Editing a minibinder against a DUF2262 domain-containing protein

The target is a DUF2262 domain-containing protein from Pirellulaceae.

Target sequence: MAVDYRNLSKHDFGDDEHSYLGPTATVDIDGRVVALTFEEDLVSDETVDLFRRLAQGWLDNMPAICAATQRHLQVLGPDHEVEAGELELYDITLGFEEGTEAPSGVFFNYQLEDELDSDLCLEFPIEQFQVDWTKPIIVEDDFD

Starting binder: SRQKIFMAANKFYRHFGKGMSPEQFLKLKAEAKKILKVNQELAKGASPEEVKELIKSLRVQIENAAAEVRQ

Computed backbone of the complex, before any changes:
Amino acid sequence: MAVDYRNLSKHDFGDDEHSYLGPTATVDIDGRVVALTFEEDLVSDETVDLFRRLAQGWLDNMPAICAATQRHLQVLGPDHEVEAGELELYDITLGFEEGTEAPSGVFFNYQLEDELDSDLCLEFPIEQFQVDWTKPIIVEDDFD
Amino acid sequence: SRQKIFMAANKFYRHFGKGMSPEQFLKLKAEAKKILKVNQELAKGASPEEVKELIKSLRVQIENAAAEVRQ
Repeated sequence: MAVDYRNLSKHDFGDDEHSYLGPTATVDIDGRVVALTFEEDLVSDETVDLFRRLAQGWLDNMPAICAATQRHLQVLGPDHEVEAGELELYDITLGFEEGTEAPSGVFFNYQLEDELDSDLCLEFPIEQFQVDWTKPIIVEDDFD
Repeated sequence: SRQKIFMAANKFYRHFGKGMSPEQFLKLKAEAKKILKVNQELAKGASPEEVKELIKSLRVQIENAAAEVRQ
């Protein structure tokens, strides 16, 4: 059962067969089941609070996210107006610089509705636990 | 670049682990974590092109680990 992201606690993070390769929680964000993944084992009240803010920020910044996605897709092919309902978020990953407990990277992994191999990734800059929502960066797909 | 390696490993782990039992997934996860840590070390100071080559090697390593788990 996915917990509502607003009720997320550090006890929701685990290491079982459903987790990724770091501490993982599964939450509901506006009706979608989303994984929240730590690159390092740095689960704390502060980083959990950050994940709650990231989940809300995805919803609050959807126009900028759609615009960044549309710009990326236009480079790859025919014009397509991207609508919020087409974006299926499935993971938020929190990255860390070696030797620090401060987050250094925030990554949103999503796909287009009905496009099973359409993995997309947006990065947002973060400093001192503050995300700059005005600067979405498409992470180029080097995974093939 | 260590975050790119991490996300790639997650993707390959879930991809090559499709259809595994819970016990098999846990075995694959243990091996993939080891592979991830080695590759994150190799990525330190790596150029963008070197990271691309590491990701290609990472895919093969995790694919091979999945094959071993399925045997």

All structures and outcomes here come from computation, and none has been measured.

1. We begin with R2Q and I55L. The binder's Arg2 forms salt bridges with target Glu39 and Glu40, while its Ile55 rests against target Asp142 and Phe143. The predicted call is sharply reduced binding. The variant cannot be placed reliably. Losing a positive charge beside two carboxylates is a plausible cause, but the edits are not separated.

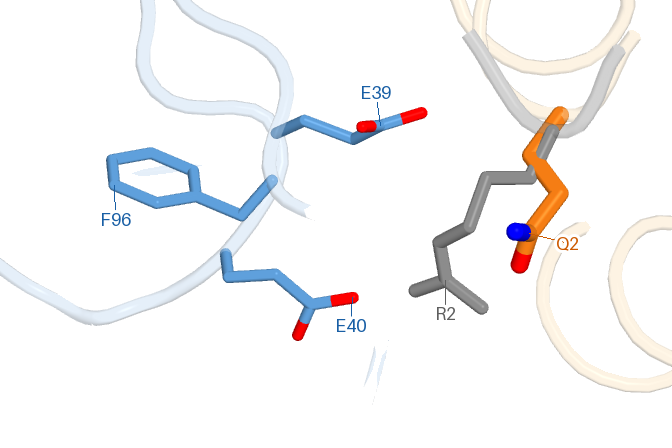
R2Q near target Glu39, Glu40 and Phe96, with the old side chain gray, the new one orange and target residues blue. Here and below, any dashes link polar atoms that lie close in one sampled model; the text follows the consensus of the predictions, so the two can differ.

2. Next is M7R, in helix 1, where the methionine lies against target Thr93, Phe107 and Cys121. This binder falls far behind the parent sequence in the prediction. The arginine keeps Phe107 and reaches target Asp141 and Phe143, but leaves Thr93 and Cys121, and binder Arg2 loses its bridge to target Glu39. A new salt bridge apparently cannot replace methionine's nonpolar fit.

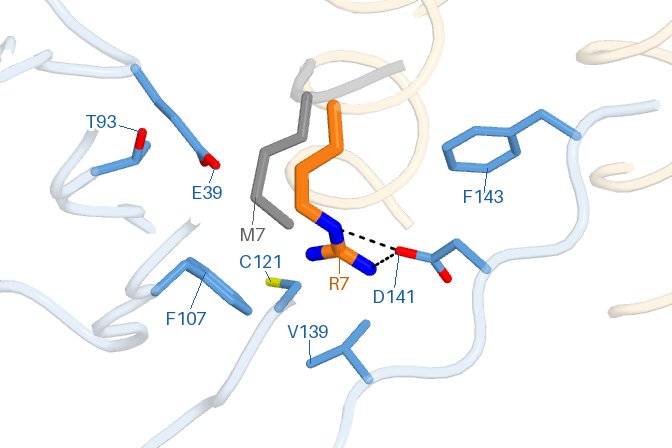
M7R with target Thr93, Phe107, Cys121, Asp141 and Phe143.

3. K29F changes a helix 2 lysine that pairs with target Asp15, hydrogen-bonds to Ser19 and the Asp16 backbone, and touches Leu21. With this edit, predicted affinity falls steeply. No dependable pose emerges, probably because a phenyl ring offers this acidic loop neither charge nor hydrogen-bond donors.

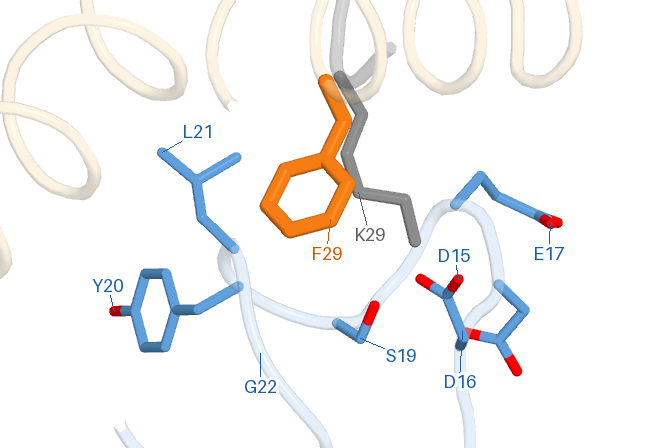
K29F laid onto the earlier pose, beside the target loop from Asp15 to Gly22.

4. Now we try F6R with K33H. Binder Phe6 nestles among target Leu21, Thr37, Phe38, Glu39 and Thr93, and binder Lys33 pairs with target Asp15 and touches Leu21. Binding drops heavily, per the model, and the pose is uncertain. Either putting charge in the ring's place or giving up the salt bridge could be responsible.

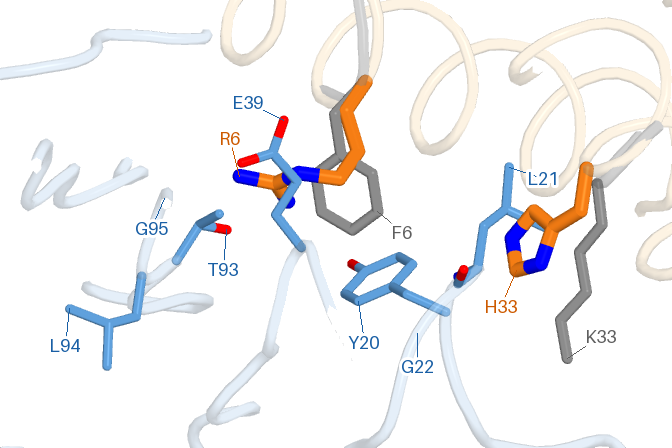
F6R and K33H laid onto the earlier pose, near target Leu21, Glu39 and Thr93.

5. F6L replaces that same ring, seated between target Leu21 and the neighbouring strands, with a smaller hydrophobic group. The prediction is much weaker binding, with no trustworthy placement. Being nonpolar seems insufficient here, and the site probably needs phenylalanine's size and flat shape.

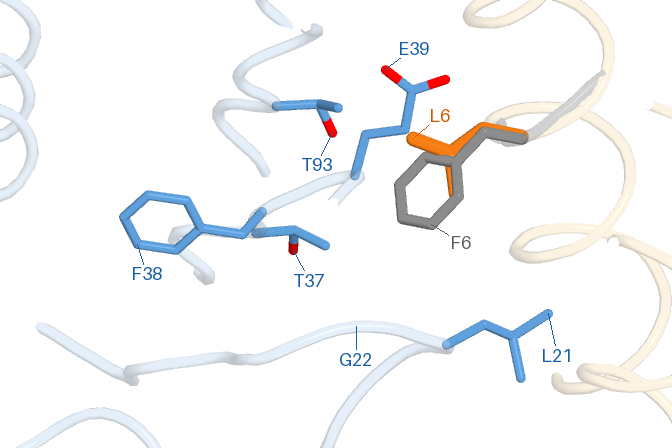
F6L laid onto the earlier pose, among target Leu21, Thr37, Phe38, Glu39 and Thr93.

6. L36F enlarges a helix 2 leucine that leans on target Leu21. The modelled variant badly underperforms the parent sequence. Its position on the target is unresolved, so we can only infer that the ring crowds the space around Leu21.

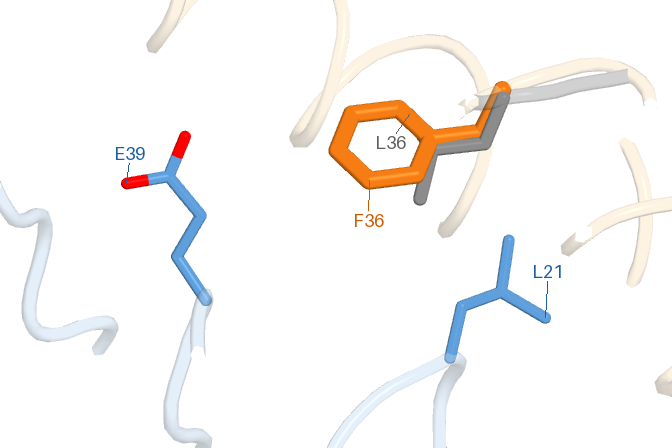
L36F laid onto the earlier pose, near target Leu21 and Glu39.

7. M7P returns to the methionine over target Thr93, Phe107 and Cys121. Computed affinity falls a long way. The binder shifts, the proline only grazes target Asn109, and binder Gln3 and Asn10 lose their hydrogen bonds to the target backbone. As with arginine, methionine's fit is gone, and proline may also distort the helix.

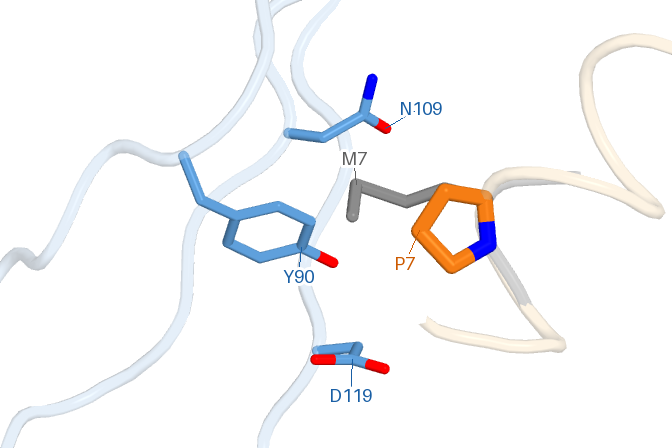
M7P with the old binder laid onto the new pose, near target Tyr90, Asn109 and Asp119.

8. We try A9V, at a helix 1 alanine that just brushes target Leu21. Binding drops sharply, per the model, and no pose is convincing. So light a contact explains little, though branched valine may be too bulky here, and it suits helices less well.

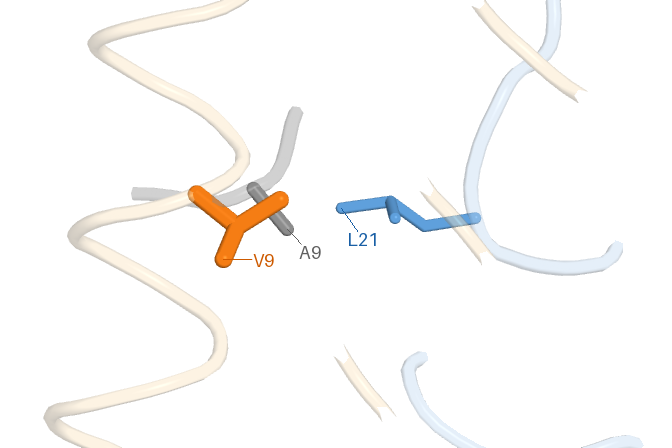
A9V beside target Leu21.

9. L26E alters a helix 2 leucine lying along target Asp16 and Glu17. The predicted call is a large loss of binding. The glutamate hydrogen-bonds to target His18 instead, while binder Lys29 lets go of target Ser19 and binder Gln3 of target Phe96. The acidic loop likely repels the added negative charge.

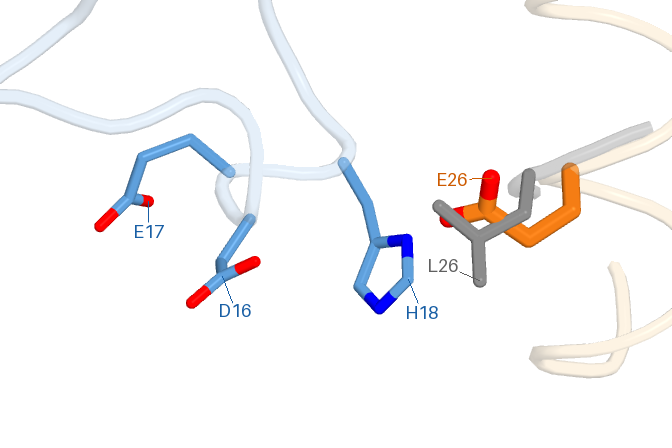
L26E with target Asp16, Glu17 and His18.

10. G17R adds a side chain in helix 1, where the glycine makes no lasting target contact. This binder is predicted to outperform the parent sequence. The arginine hydrogen-bonds to the target's Glu17 backbone and lies against its Tyr20. That extra grip probably outweighs two lost contacts, binder Phe6 with target Phe38 and binder Met7 with target Cys121. G17R joins the parent sequence.

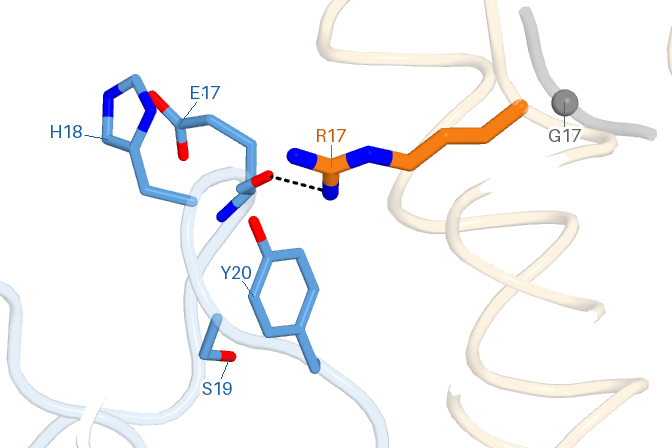
G17R with target Glu17, His18, Ser19 and Tyr20.

11. F25K and Q40R both sit in helix 2, where Phe25 rests on target Glu17 and Gln40 hydrogen-bonds to target Glu39. With these edits, predicted affinity rises. Binder Lys25 only skims target Glu17, binder Arg40 bridges to target Glu39 and Glu40, and binder Arg17 gains a bond to the target's Ser19 backbone. Better charge matching is a likely reason, though neither edit is tested alone. Both are carried forward.

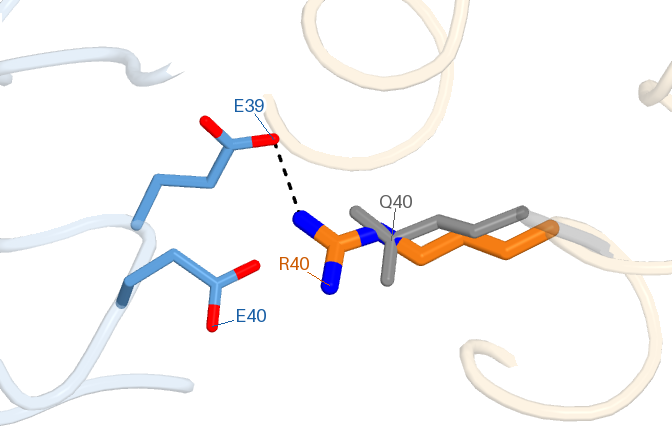
Q40R with target Glu39 and Glu40.

12. We try Y13F with A32R. Binder Tyr13 contacts target Tyr20 and Leu21, and binder Ala32 also meets Leu21. Binding drops, per the model. The binder sits differently, with its Phe13 making no consistent contact and its Arg32 against target Glu140. Arginine may not fit beside Leu21, but the missing hydroxyl could matter too.

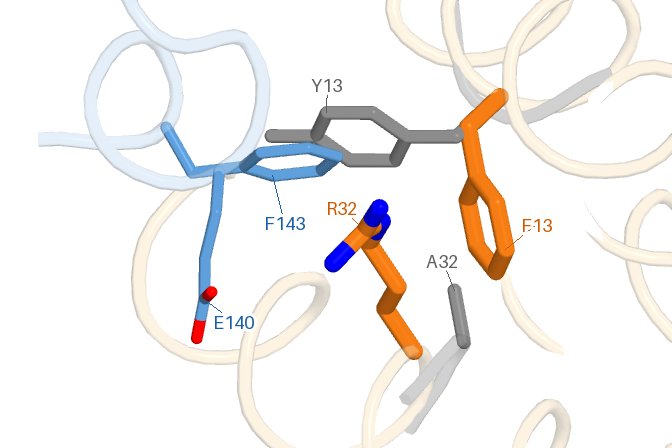
Y13F and A32R with the old binder laid onto the new pose, near target Glu140 and Phe143.

13. Next come R14W and K29E. Binder Arg14 lies against target Tyr20 and Tyr90, and binder Lys29 holds target Asp15, Asp16 and Ser19. The prediction is greatly reduced binding. The tryptophan keeps Tyr90 and finds target Ala35 and Asp91, while the glutamate bonds to the Ser19 and Tyr20 backbone, with no bridge to Asp15. Losing the lysine is a likely cost, as K29F suggests, though R14W may contribute.

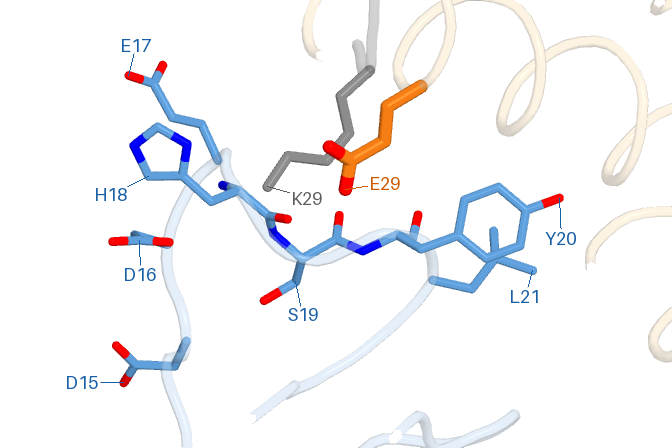
K29E beside the target loop from Asp15 to Leu21.

14. K4H edits a helix 1 lysine that now makes only glancing contact with target Glu140. The modelled variant trails the parent sequence by a wide margin. It adopts another pose, with the histidine against target Tyr90. The old contact does not explain so large an effect.

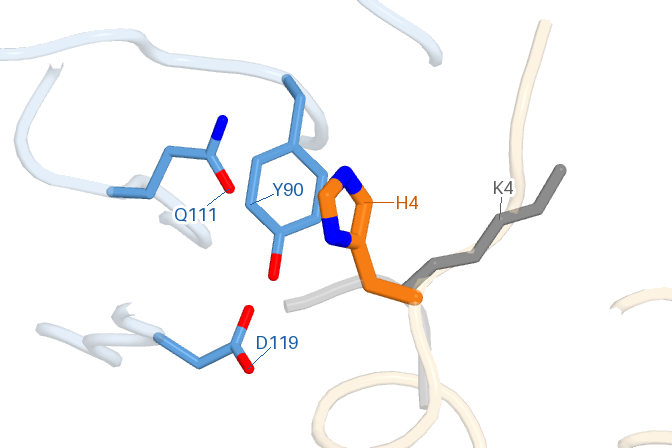
K4H with the old binder laid onto the new pose, near target Tyr90, Gln111 and Asp119.

15. R2H comes with R17Y. Binder Arg2 bridges target Glu39 and Glu40 and touches Glu97 and Glu98, while binder Arg17 holds the target's Tyr20 and the backbone of its Glu17 and Ser19. Computed affinity falls steeply. The histidine touches Glu97 and bonds to the target's Phe96 backbone but forms no salt bridges, and the tyrosine finds no stable partner. Both losses probably count.

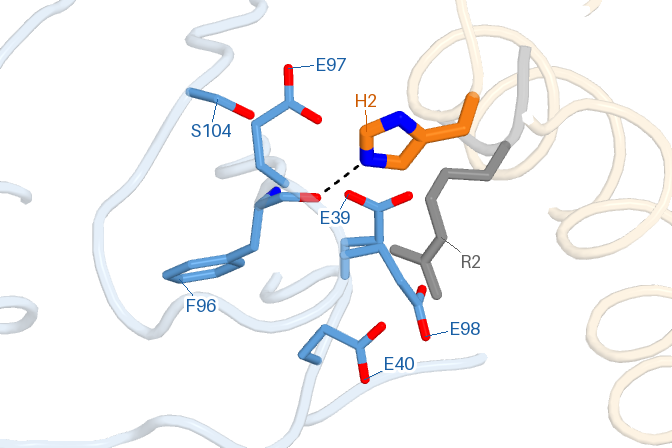
R2H with target Glu39, Glu40, Phe96, Glu97 and Glu98.

16. We try K44R, at a binder loop lysine paired with target Glu98. Binding holds about steady, per the model. Arginine makes the same salt bridge, suggesting that either positive side chain serves. The parent sequence keeps its lysine.

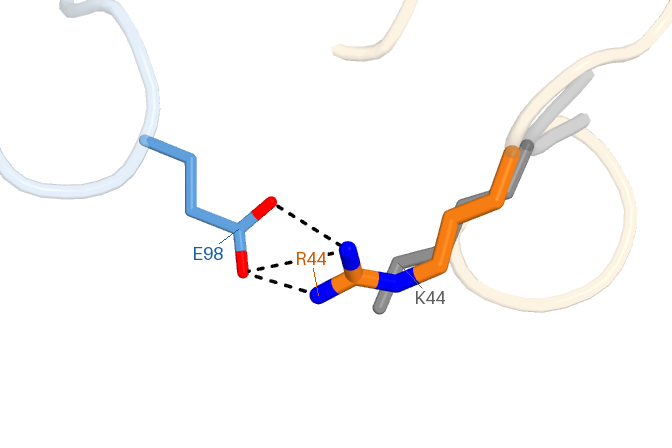
K44R with target Glu98.

17. R2I puts a hydrophobic residue where the arginine meets target Glu39, Glu40, Glu97 and Glu98. The predicted call is far weaker binding. The pose moves, and isoleucine scarcely reaches Glu98. This single edit supports what the glutamine and histidine variants suggest, that the acidic cluster needs a positive partner.

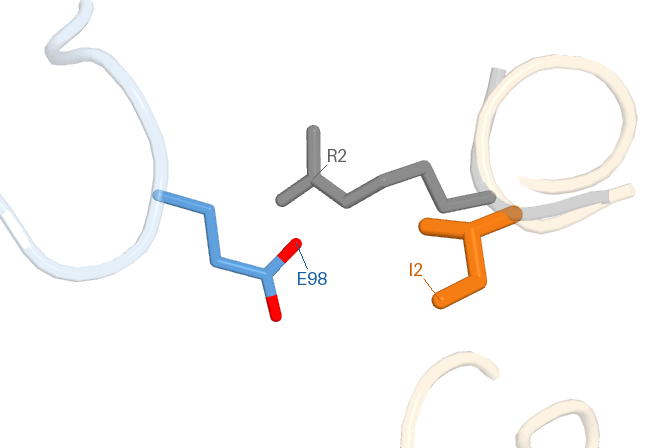
R2I with the old binder laid onto the new pose, near target Glu98.

The best design carries G17R, F25K and Q40R. It is predicted to bind far better than the starting binder, with a confidently modelled interface.

Final binder: SRQKIFMAANKFYRHFRKGMSPEQKLKLKAEAKKILKVNRELAKGASPEEVKELIKSLRVQIENAAAEVRQ

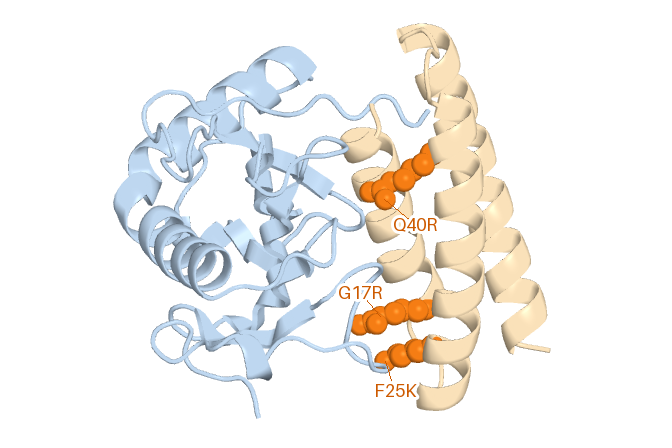
The final complex, with the target pale blue, the binder pale orange and the changed side chains as orange spheres.

So what does this target want? The predictions favor long, positive side chains facing its acidic patches. Binder Arg2 and Arg40 meet target Glu39 and Glu40, binder Lys29 and Lys33 meet target Asp15, and lysine or arginine at position 44 meets target Glu98. Binder Arg17 adds hydrogen bonds to the backbone of the target's Asp15 loop.

The predictions also favor a close nonpolar fit, with phenylalanine at binder position 6, methionine at 7 over target Thr93 and Phe107, and binder Ala9, Tyr13, Ala32 and Leu36 around target Leu21. They argue against adding bulk around Leu21, shrinking the ring at 6, putting charge or proline at 7, and placing acids at 26 or 29. They also favor keeping the positive charges at 2 and 29, and Lys4 over histidine, although its contacts do not tell us why.